Target, DUF86 domain-containing protein: MSSEGLQGYLDRMHEAASDVSKFIEGMEKDAFLKDVIMQRAIGMSLLMVGEVATRIIEVYPEFVEEHSELQWRQIRGMRNRIAHGYFDIDLGLVWDTAKKAIPDLLDKLYLIRHWQAEGE
Starting binder, a nanobody: QVQLQESGGGLVQAGGSLRLSCAASGGTSIIAIMAWFRQAPGKAREFAAGIRITDGSTDYEDSVKGRFTISRDNAKNTMYLQMNSLKPEDTAVYYCAARSLLELVDSFDEDDLDYWGKGTQVTVSS

Measured binding played no part in these notes: every structure, contact and outcome below was computed. Residues are numbered sequentially along each chain, not by an antibody scheme.

The modelled site on the target was mostly helical. Its center was a greasy pocket lined by the target's M78, I82, I89, L93 and V94. Beside it lay a polar and basic strip, with Q71, Q74, R73 and R81, and on the other side a stretch containing D96, T97, K100, A101 and D104. The acidic D90 sat near the pocket.

The starting nanobody reached this site mainly through its third loop, CDR3. The binder's L104 filled the pocket, L101 lay against the target's D96 and K100, and L102 covered Q71, Q74 and A101. Binder residues E103 and D114 both formed salt bridges with the target's R73, while Y115 hydrogen-bonded to Q71. Two like-charge pairs stood out: binder R99 near target R81, and binder D106 near target D90. From CDR1, I30 touched Q71, A101 and D104; from CDR2, T54 touched D96. This was the first reference.

Design 1 carried R99L/L102D/L104I/D114E, and its computed binding went down sharply. The model settled on no dependable pose, so the new contacts could not be read. In the reference, L102 and L104 both lay against nonpolar parts of the target. A likely contributor was D102, which put a charge where a greasy side chain had been, though four mutations came together. The reference stayed.

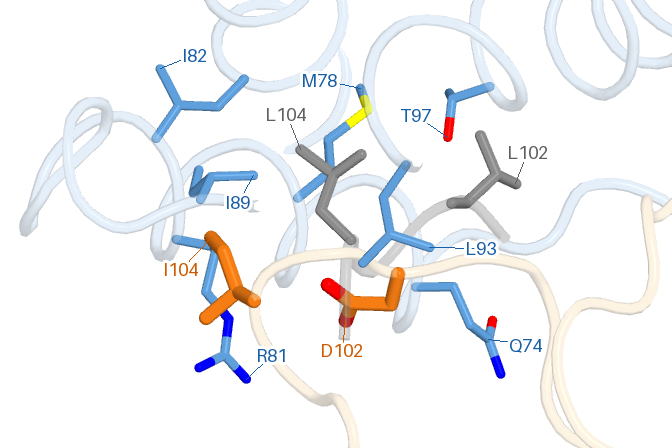
The mutations L104I and L102D laid onto the earlier design's pose, with the old side chains in gray, the new ones in orange and target residues including Q74, M78, I82 and L93 in blue. In every panel, a dashed line is a polar contact in that particular model; a bond that most other predictions lack is treated as absent in the text.

Design 2 combined L104F/Y115H and was expected to reduce affinity. F104 still touched everything L104 had touched in the target's pocket, from M78 to T97. At the other position, H115 lost the tyrosine's hydrogen bond to Q71 and only grazed Q74, and L101 let go of K100. Losing that bond may have contributed, but the pair was not separated. The reference was kept.

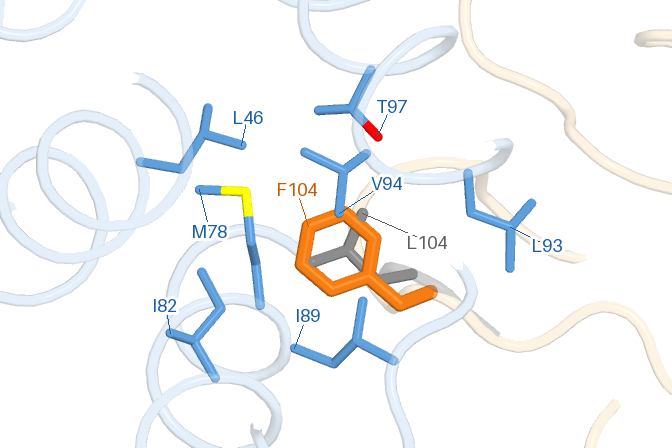
The mutation L104F beside the target's M78, I82, I89, L93, V94 and T97.

Design 3 brought in L101N/V105L/D106K/Y115R, which together were predicted to strongly destabilize the complex. Again no trustworthy pose emerged. The reference L101 had packed on the target's D96 and K100 while its backbone hydrogen-bonded to T97. Asparagine is more polar than leucine and would probably pack less well there, but the other three changes could have mattered as much. The reference did not change.

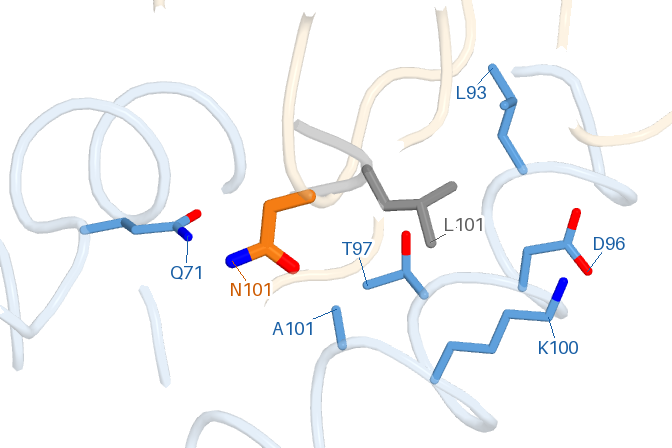
The mutation L101N laid onto the earlier design's pose, near the target's D96, T97, K100 and A101.

Design 4 made a single change, D114G, and its predicted affinity increased. On paper this looked like a sacrifice: D114 had bridged to the target's R73 and hydrogen-bonded to Q74, whereas G114 scarcely met R73. L102 also lost its contact with Q74. The contacts do not explain the gain. D114G was carried forward in the new reference.

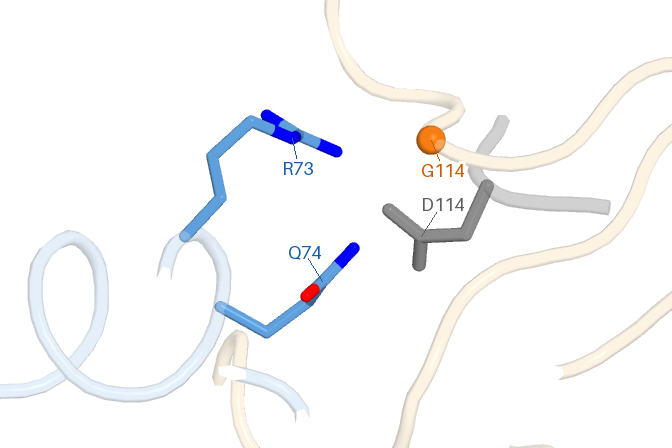
The mutation D114G beside the target's R73 and Q74.

Design 5 added R99E/L102Y and was predicted to boost binding. R99 had sat near the target's R81, positive against positive; E99 removed that clash of charge and lightly touched Q74. Y102 reached further than the leucine, covering Q71, Q74, I75, M78 and A101, and its side chain hydrogen-bonded to the backbone of A101. Some bonds were given up, including those from S100 and Y115 to Q71. The larger aromatic surface probably helped, though R99E may share the credit. Both mutations joined the reference, in which Y115 now hydrogen-bonded to Q74.

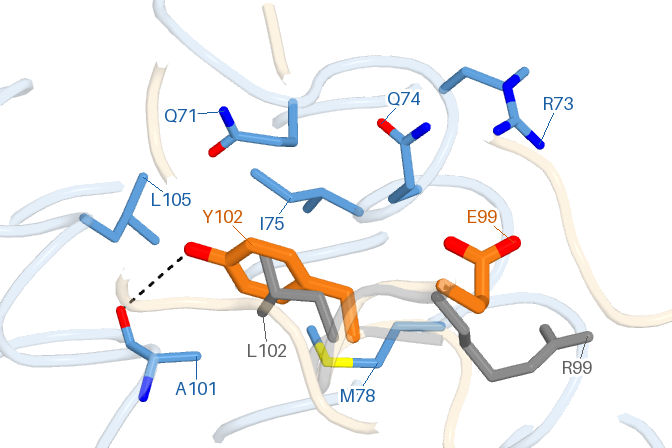
The mutations L102Y and R99E, with the target's Q71, R73, Q74, I75, M78 and A101 among the residues drawn.

Design 6 tested D106M/Y115V, and computed binding went down. M106 kept the contact with the target's L93 and removed the negative charge from beside D90, which might have seemed a benefit. V115, however, had no lasting contact with the target, where Y115 had hydrogen-bonded to Q74. Valine's side chain cannot form such a bond, a plausible part of the loss. The reference held.

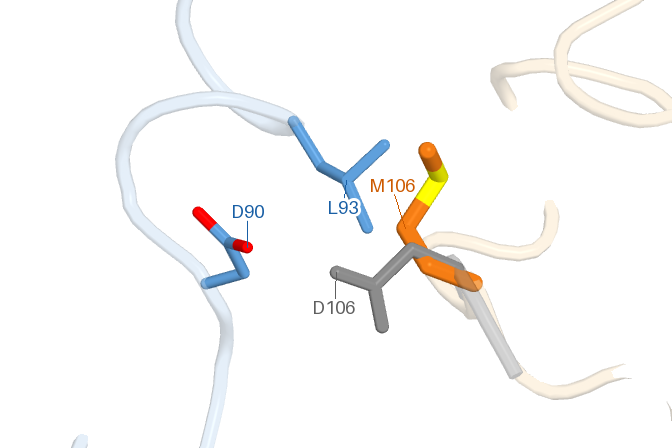
The mutation D106M beside the target's D90 and L93.

Design 7 changed only S29Y, in CDR1, and was predicted to diminish binding. S29 had hydrogen-bonded to the target's D104; Y29 packed on Q71 instead, and neighboring I30 lost its own contact with Q71. T28 gained a hydrogen bond to K108. The bulky tyrosine perhaps displaced I30 rather than adding to it. The reference remained as before.

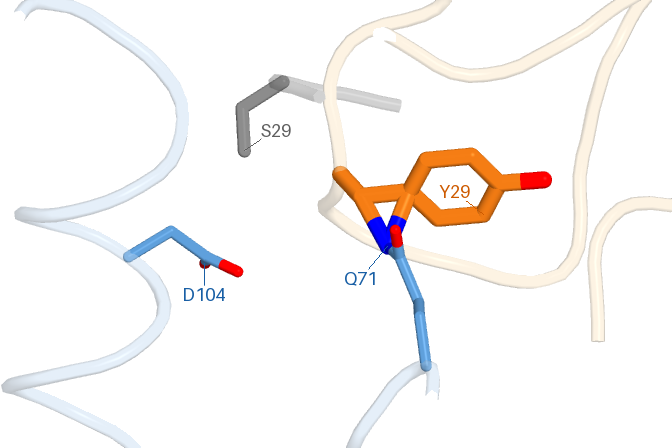
The mutation S29Y beside the target's Q71 and D104.

Design 8 joined I30E/L101Y/L104T/V105Y, and a large drop in predicted affinity followed, with no reliable pose to inspect. L104 had been the residue buried among the target's M78, I82, I89, L93 and V94. Threonine is smaller and more polar, so it would be expected to fill that greasy space poorly. Three other positions changed too, and the blame cannot be divided. The reference was unchanged.

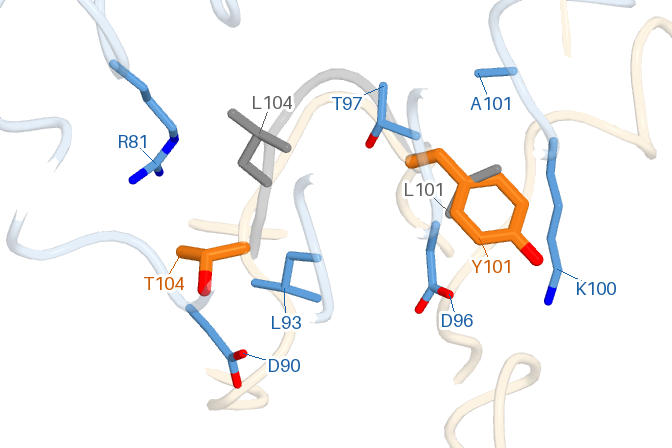
The mutations L104T and L101Y laid onto the earlier design's pose, near the target's R81, L93, D96, T97, K100 and A101.

Design 9 carried L101H/E103D/D112Y/G114W and was expected to reduce affinity severely. The model could not place it with confidence. In the reference, both E103 and D112 had formed salt bridges with the target's R81. Y112 could not supply the negative charge of D112, one possible weakness among four simultaneous mutations. The reference carried on.

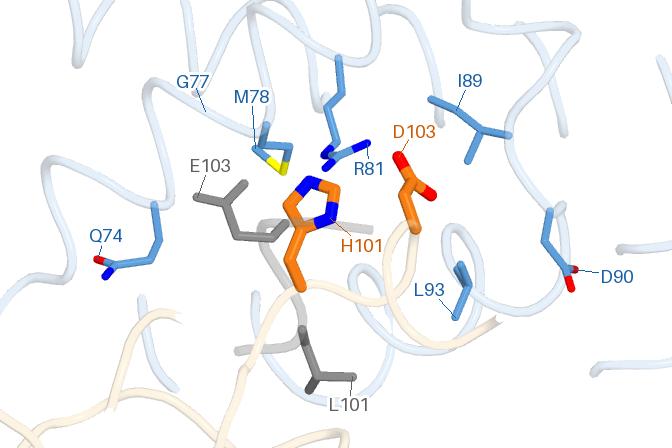
The mutations L101H and E103D laid onto the earlier design's pose, with the target's Q74, G77, M78, R81 and L93 among the residues drawn.

Design 10 combined Y102L/V105A/D106K/Y115I, and the complex was predicted to be destabilized. K106 did gain a salt bridge with the target's D90, in place of the like-charge pair. Elsewhere L102 no longer touched Q74 or M78, A105 only brushed R81 and L93, and I115 lost the hydrogen bond to Q74. The smaller contact surface may have outweighed the new charge pair. The reference stood.

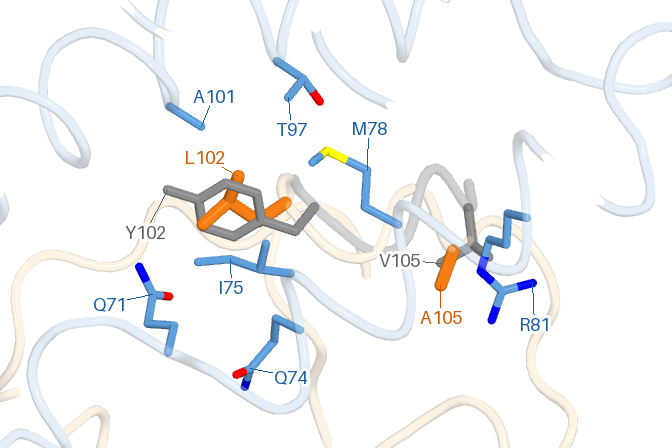
The mutations Y102L and V105A, with the target's Q71, Q74, I75, M78, R81 and A101 among the residues drawn.

Design 11 paired S29T/Y102T, and predicted affinity decreased. T29 hydrogen-bonded to the target's Q71 rather than D104, and E99 gained a salt bridge with R73. T102 kept only Q74 and I75 of the tyrosine's broad footprint, and I30 shifted from Q71, A101 and D104 to K100. Threonine's small side chain probably left part of the surface uncovered. The reference was retained.

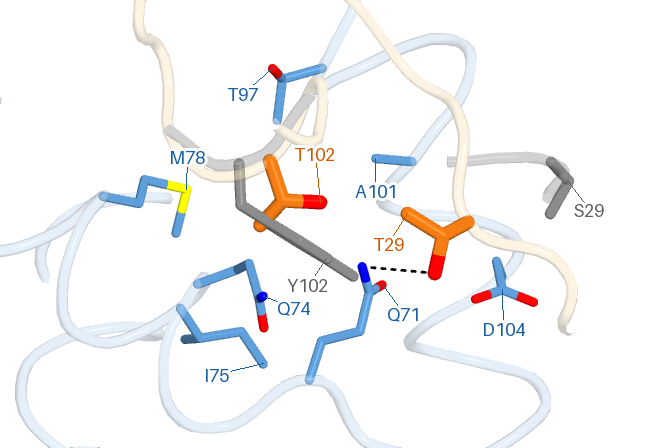
The mutations Y102T and S29T, with the target's Q71, Q74, I75, M78, A101 and D104 among the residues drawn.

Design 12 held Y102D/Y115L, and computed binding fell steeply, with no pose firm enough to read. Y102 had lain across the target's I75, M78 and A101. An aspartate would place a charge against that largely nonpolar surface, a likely penalty, although Y115L was changed at the same time. The reference persisted.

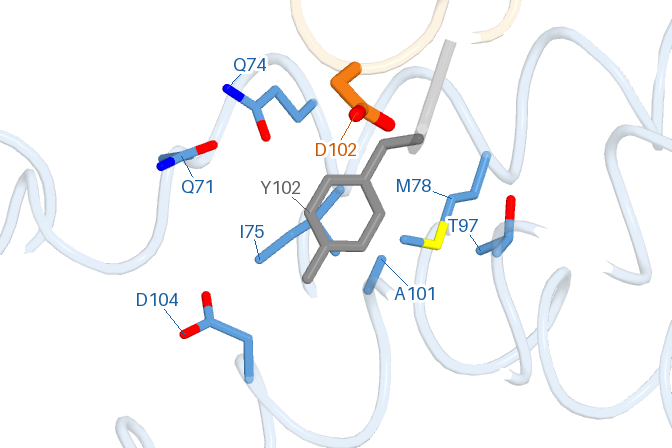
The mutation Y102D, with the target's Q71, Q74, I75, M78, A101 and D104 among the residues drawn.

Design 13 carried Y102I/E103Y/L104M/V105S and was predicted to weaken binding greatly. The whole pose shifted. Y103 took over the patch of Q71, Q74, I75, M78 and A101 that Y102 had covered, while I102 was left with only a backbone hydrogen bond to the target's T97. M104 still filled the pocket, and S105 still touched R81. So many contacts survived that they do not account for the size of the drop. The reference was not replaced.

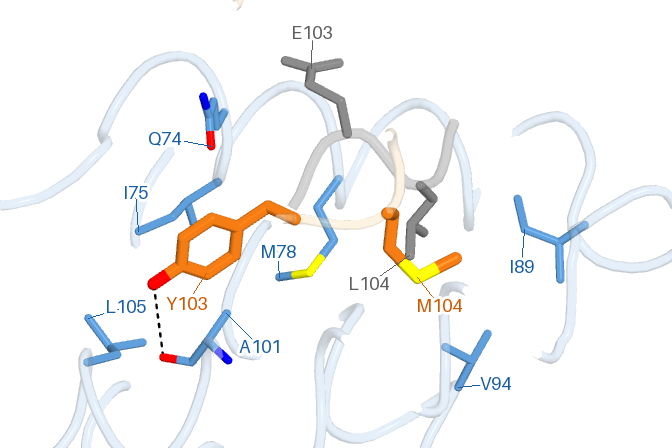
The mutations L104M and E103Y, with the target's Q74, I75, M78, I89, V94 and A101 among the residues drawn.

Design 14 changed I30P alone, and the complex was predicted to be less stable. P30 still packed on the target's A101 and D104 but lost Q71, and S29 lost its hydrogen bond to D104. Proline is rigid, and may have kept CDR1 from settling as well as before. The reference stayed in place.

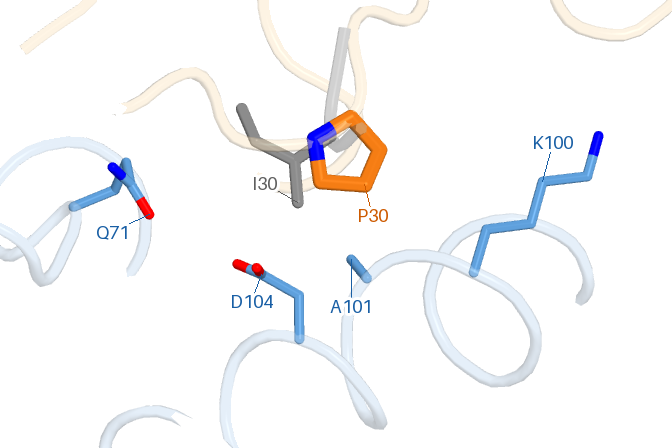
The mutation I30P beside the target's Q71, K100, A101 and D104.

Design 15 made the single change S100I, and predicted affinity was essentially unchanged. S100 had only skimmed the target's Q74; I100 packed on both Q71 and Q74. Meanwhile S29 lost its hydrogen bond to D104. The gain and the loss may have roughly cancelled. Without an improvement, the mutation was not carried forward.

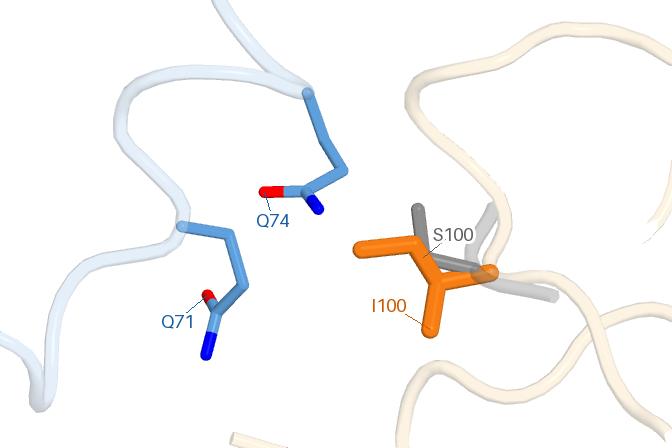
The mutation S100I beside the target's Q71 and Q74.

Design 16 changed E103Y alone and was predicted to enhance affinity. The salt bridge from E103 to the target's R81 disappeared, but Y103 packed on Q74, G77 and R81, and its backbone kept a hydrogen bond to R81. Y102 picked up contacts with D104 and L105, while S29 lost its bond to D104. The broad aromatic side chain probably repaid the lost charge pair. E103Y entered the reference.

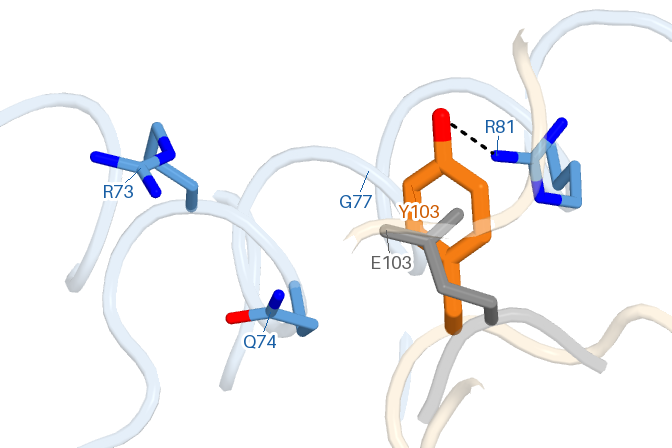
The mutation E103Y beside the target's R73, Q74, G77 and R81.

Design 17 combined I30T/T54S/S100M/Y102F, and computed binding went up. T30 kept A101 and D104 and gained a hydrogen bond to the target's Q71. M100 packed on Q71 and Q74, while S54 made less of D96 than T54 had. F102 gave up the tyrosine's hydrogen bonds to D104 and to the backbone of A101 and L105, but added contacts with M78, T97 and I102. A fully nonpolar ring may suit this patch, though the four changes were not tested apart. All four became part of the reference.

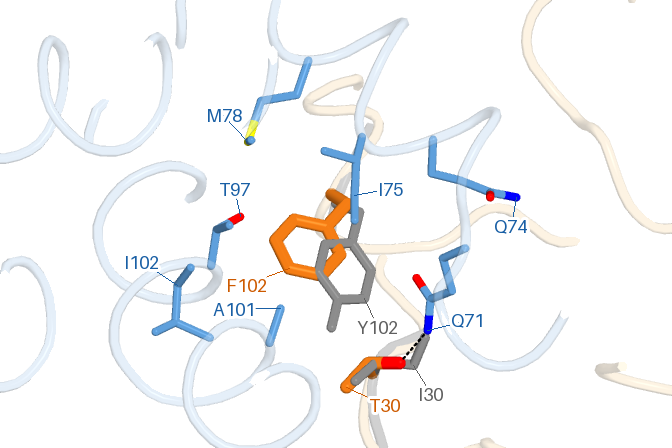
The mutations Y102F and I30T, with the target's Q71, Q74, I75, M78, T97, A101 and I102 drawn.

Design 17 was the overall best, with predicted binding far stronger than the starting nanobody's.
Final binder: QVQLQESGGGLVQAGGSLRLSCAASGGTSTIAIMAWFRQAPGKAREFAAGIRISDGSTDYEDSVKGRFTISRDNAKNTMYLQMNSLKPEDTAVYYCAAEMLFYLVDSFDEDDLGYWGKGTQVTVSS

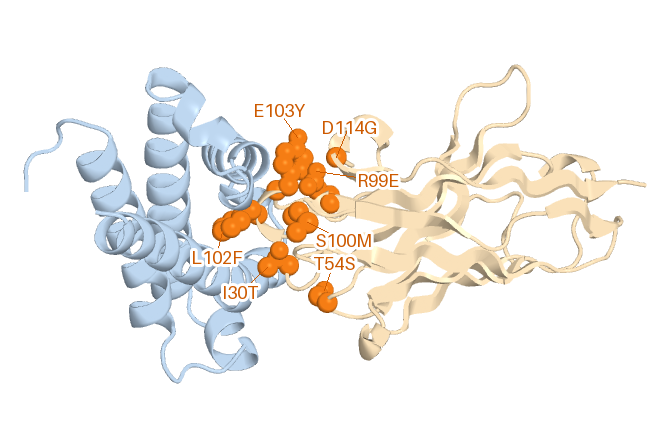
The whole final complex, with the target in pale blue, the binder in pale orange and the side chains that differ from the start as orange spheres.

Taken together, the predictions favored a binder that meets this target with a mostly nonpolar CDR3. Position 104 wanted leucine in the pocket of M78, I82, I89 and L93: isoleucine, phenylalanine, threonine and methionine all appeared in designs that lost, though never alone. Leucine at 101 likewise went unmatched by asparagine, tyrosine or histidine, again in mixed designs.

Position 102 favored a large aromatic side chain over Q74, I75, M78 and A101. Tyrosine and then phenylalanine came in with gains, while leucine, isoleucine, threonine and aspartate came with losses; aspartate's were large both times. At 103, tyrosine against G77 and R81 has firmer support, having been tested alone, but it did not rescue a design in which its neighbors changed too.

Around the edge, the predictions favored glutamate at 99, which ended in a salt bridge with R73, and aspartate at 112, paired with R81. Glycine at 114 was better than aspartate on its own, for reasons the contacts leave open. Y115, V105 and D106 were best left alone in the combinations tried; even a lysine at 106 that paired with D90 came in a losing design. Position 100 tolerated a greasy side chain. In CDR1, proline at 30 and tyrosine at 29 each hurt alone, while threonine at 30 arrived within a gain.

What to avoid, then, is charge at 102, small or polar replacements at 101 and 104, and trust in any single polar bond: losing the one from S29 to D104 accompanied a loss, a tie and a gain.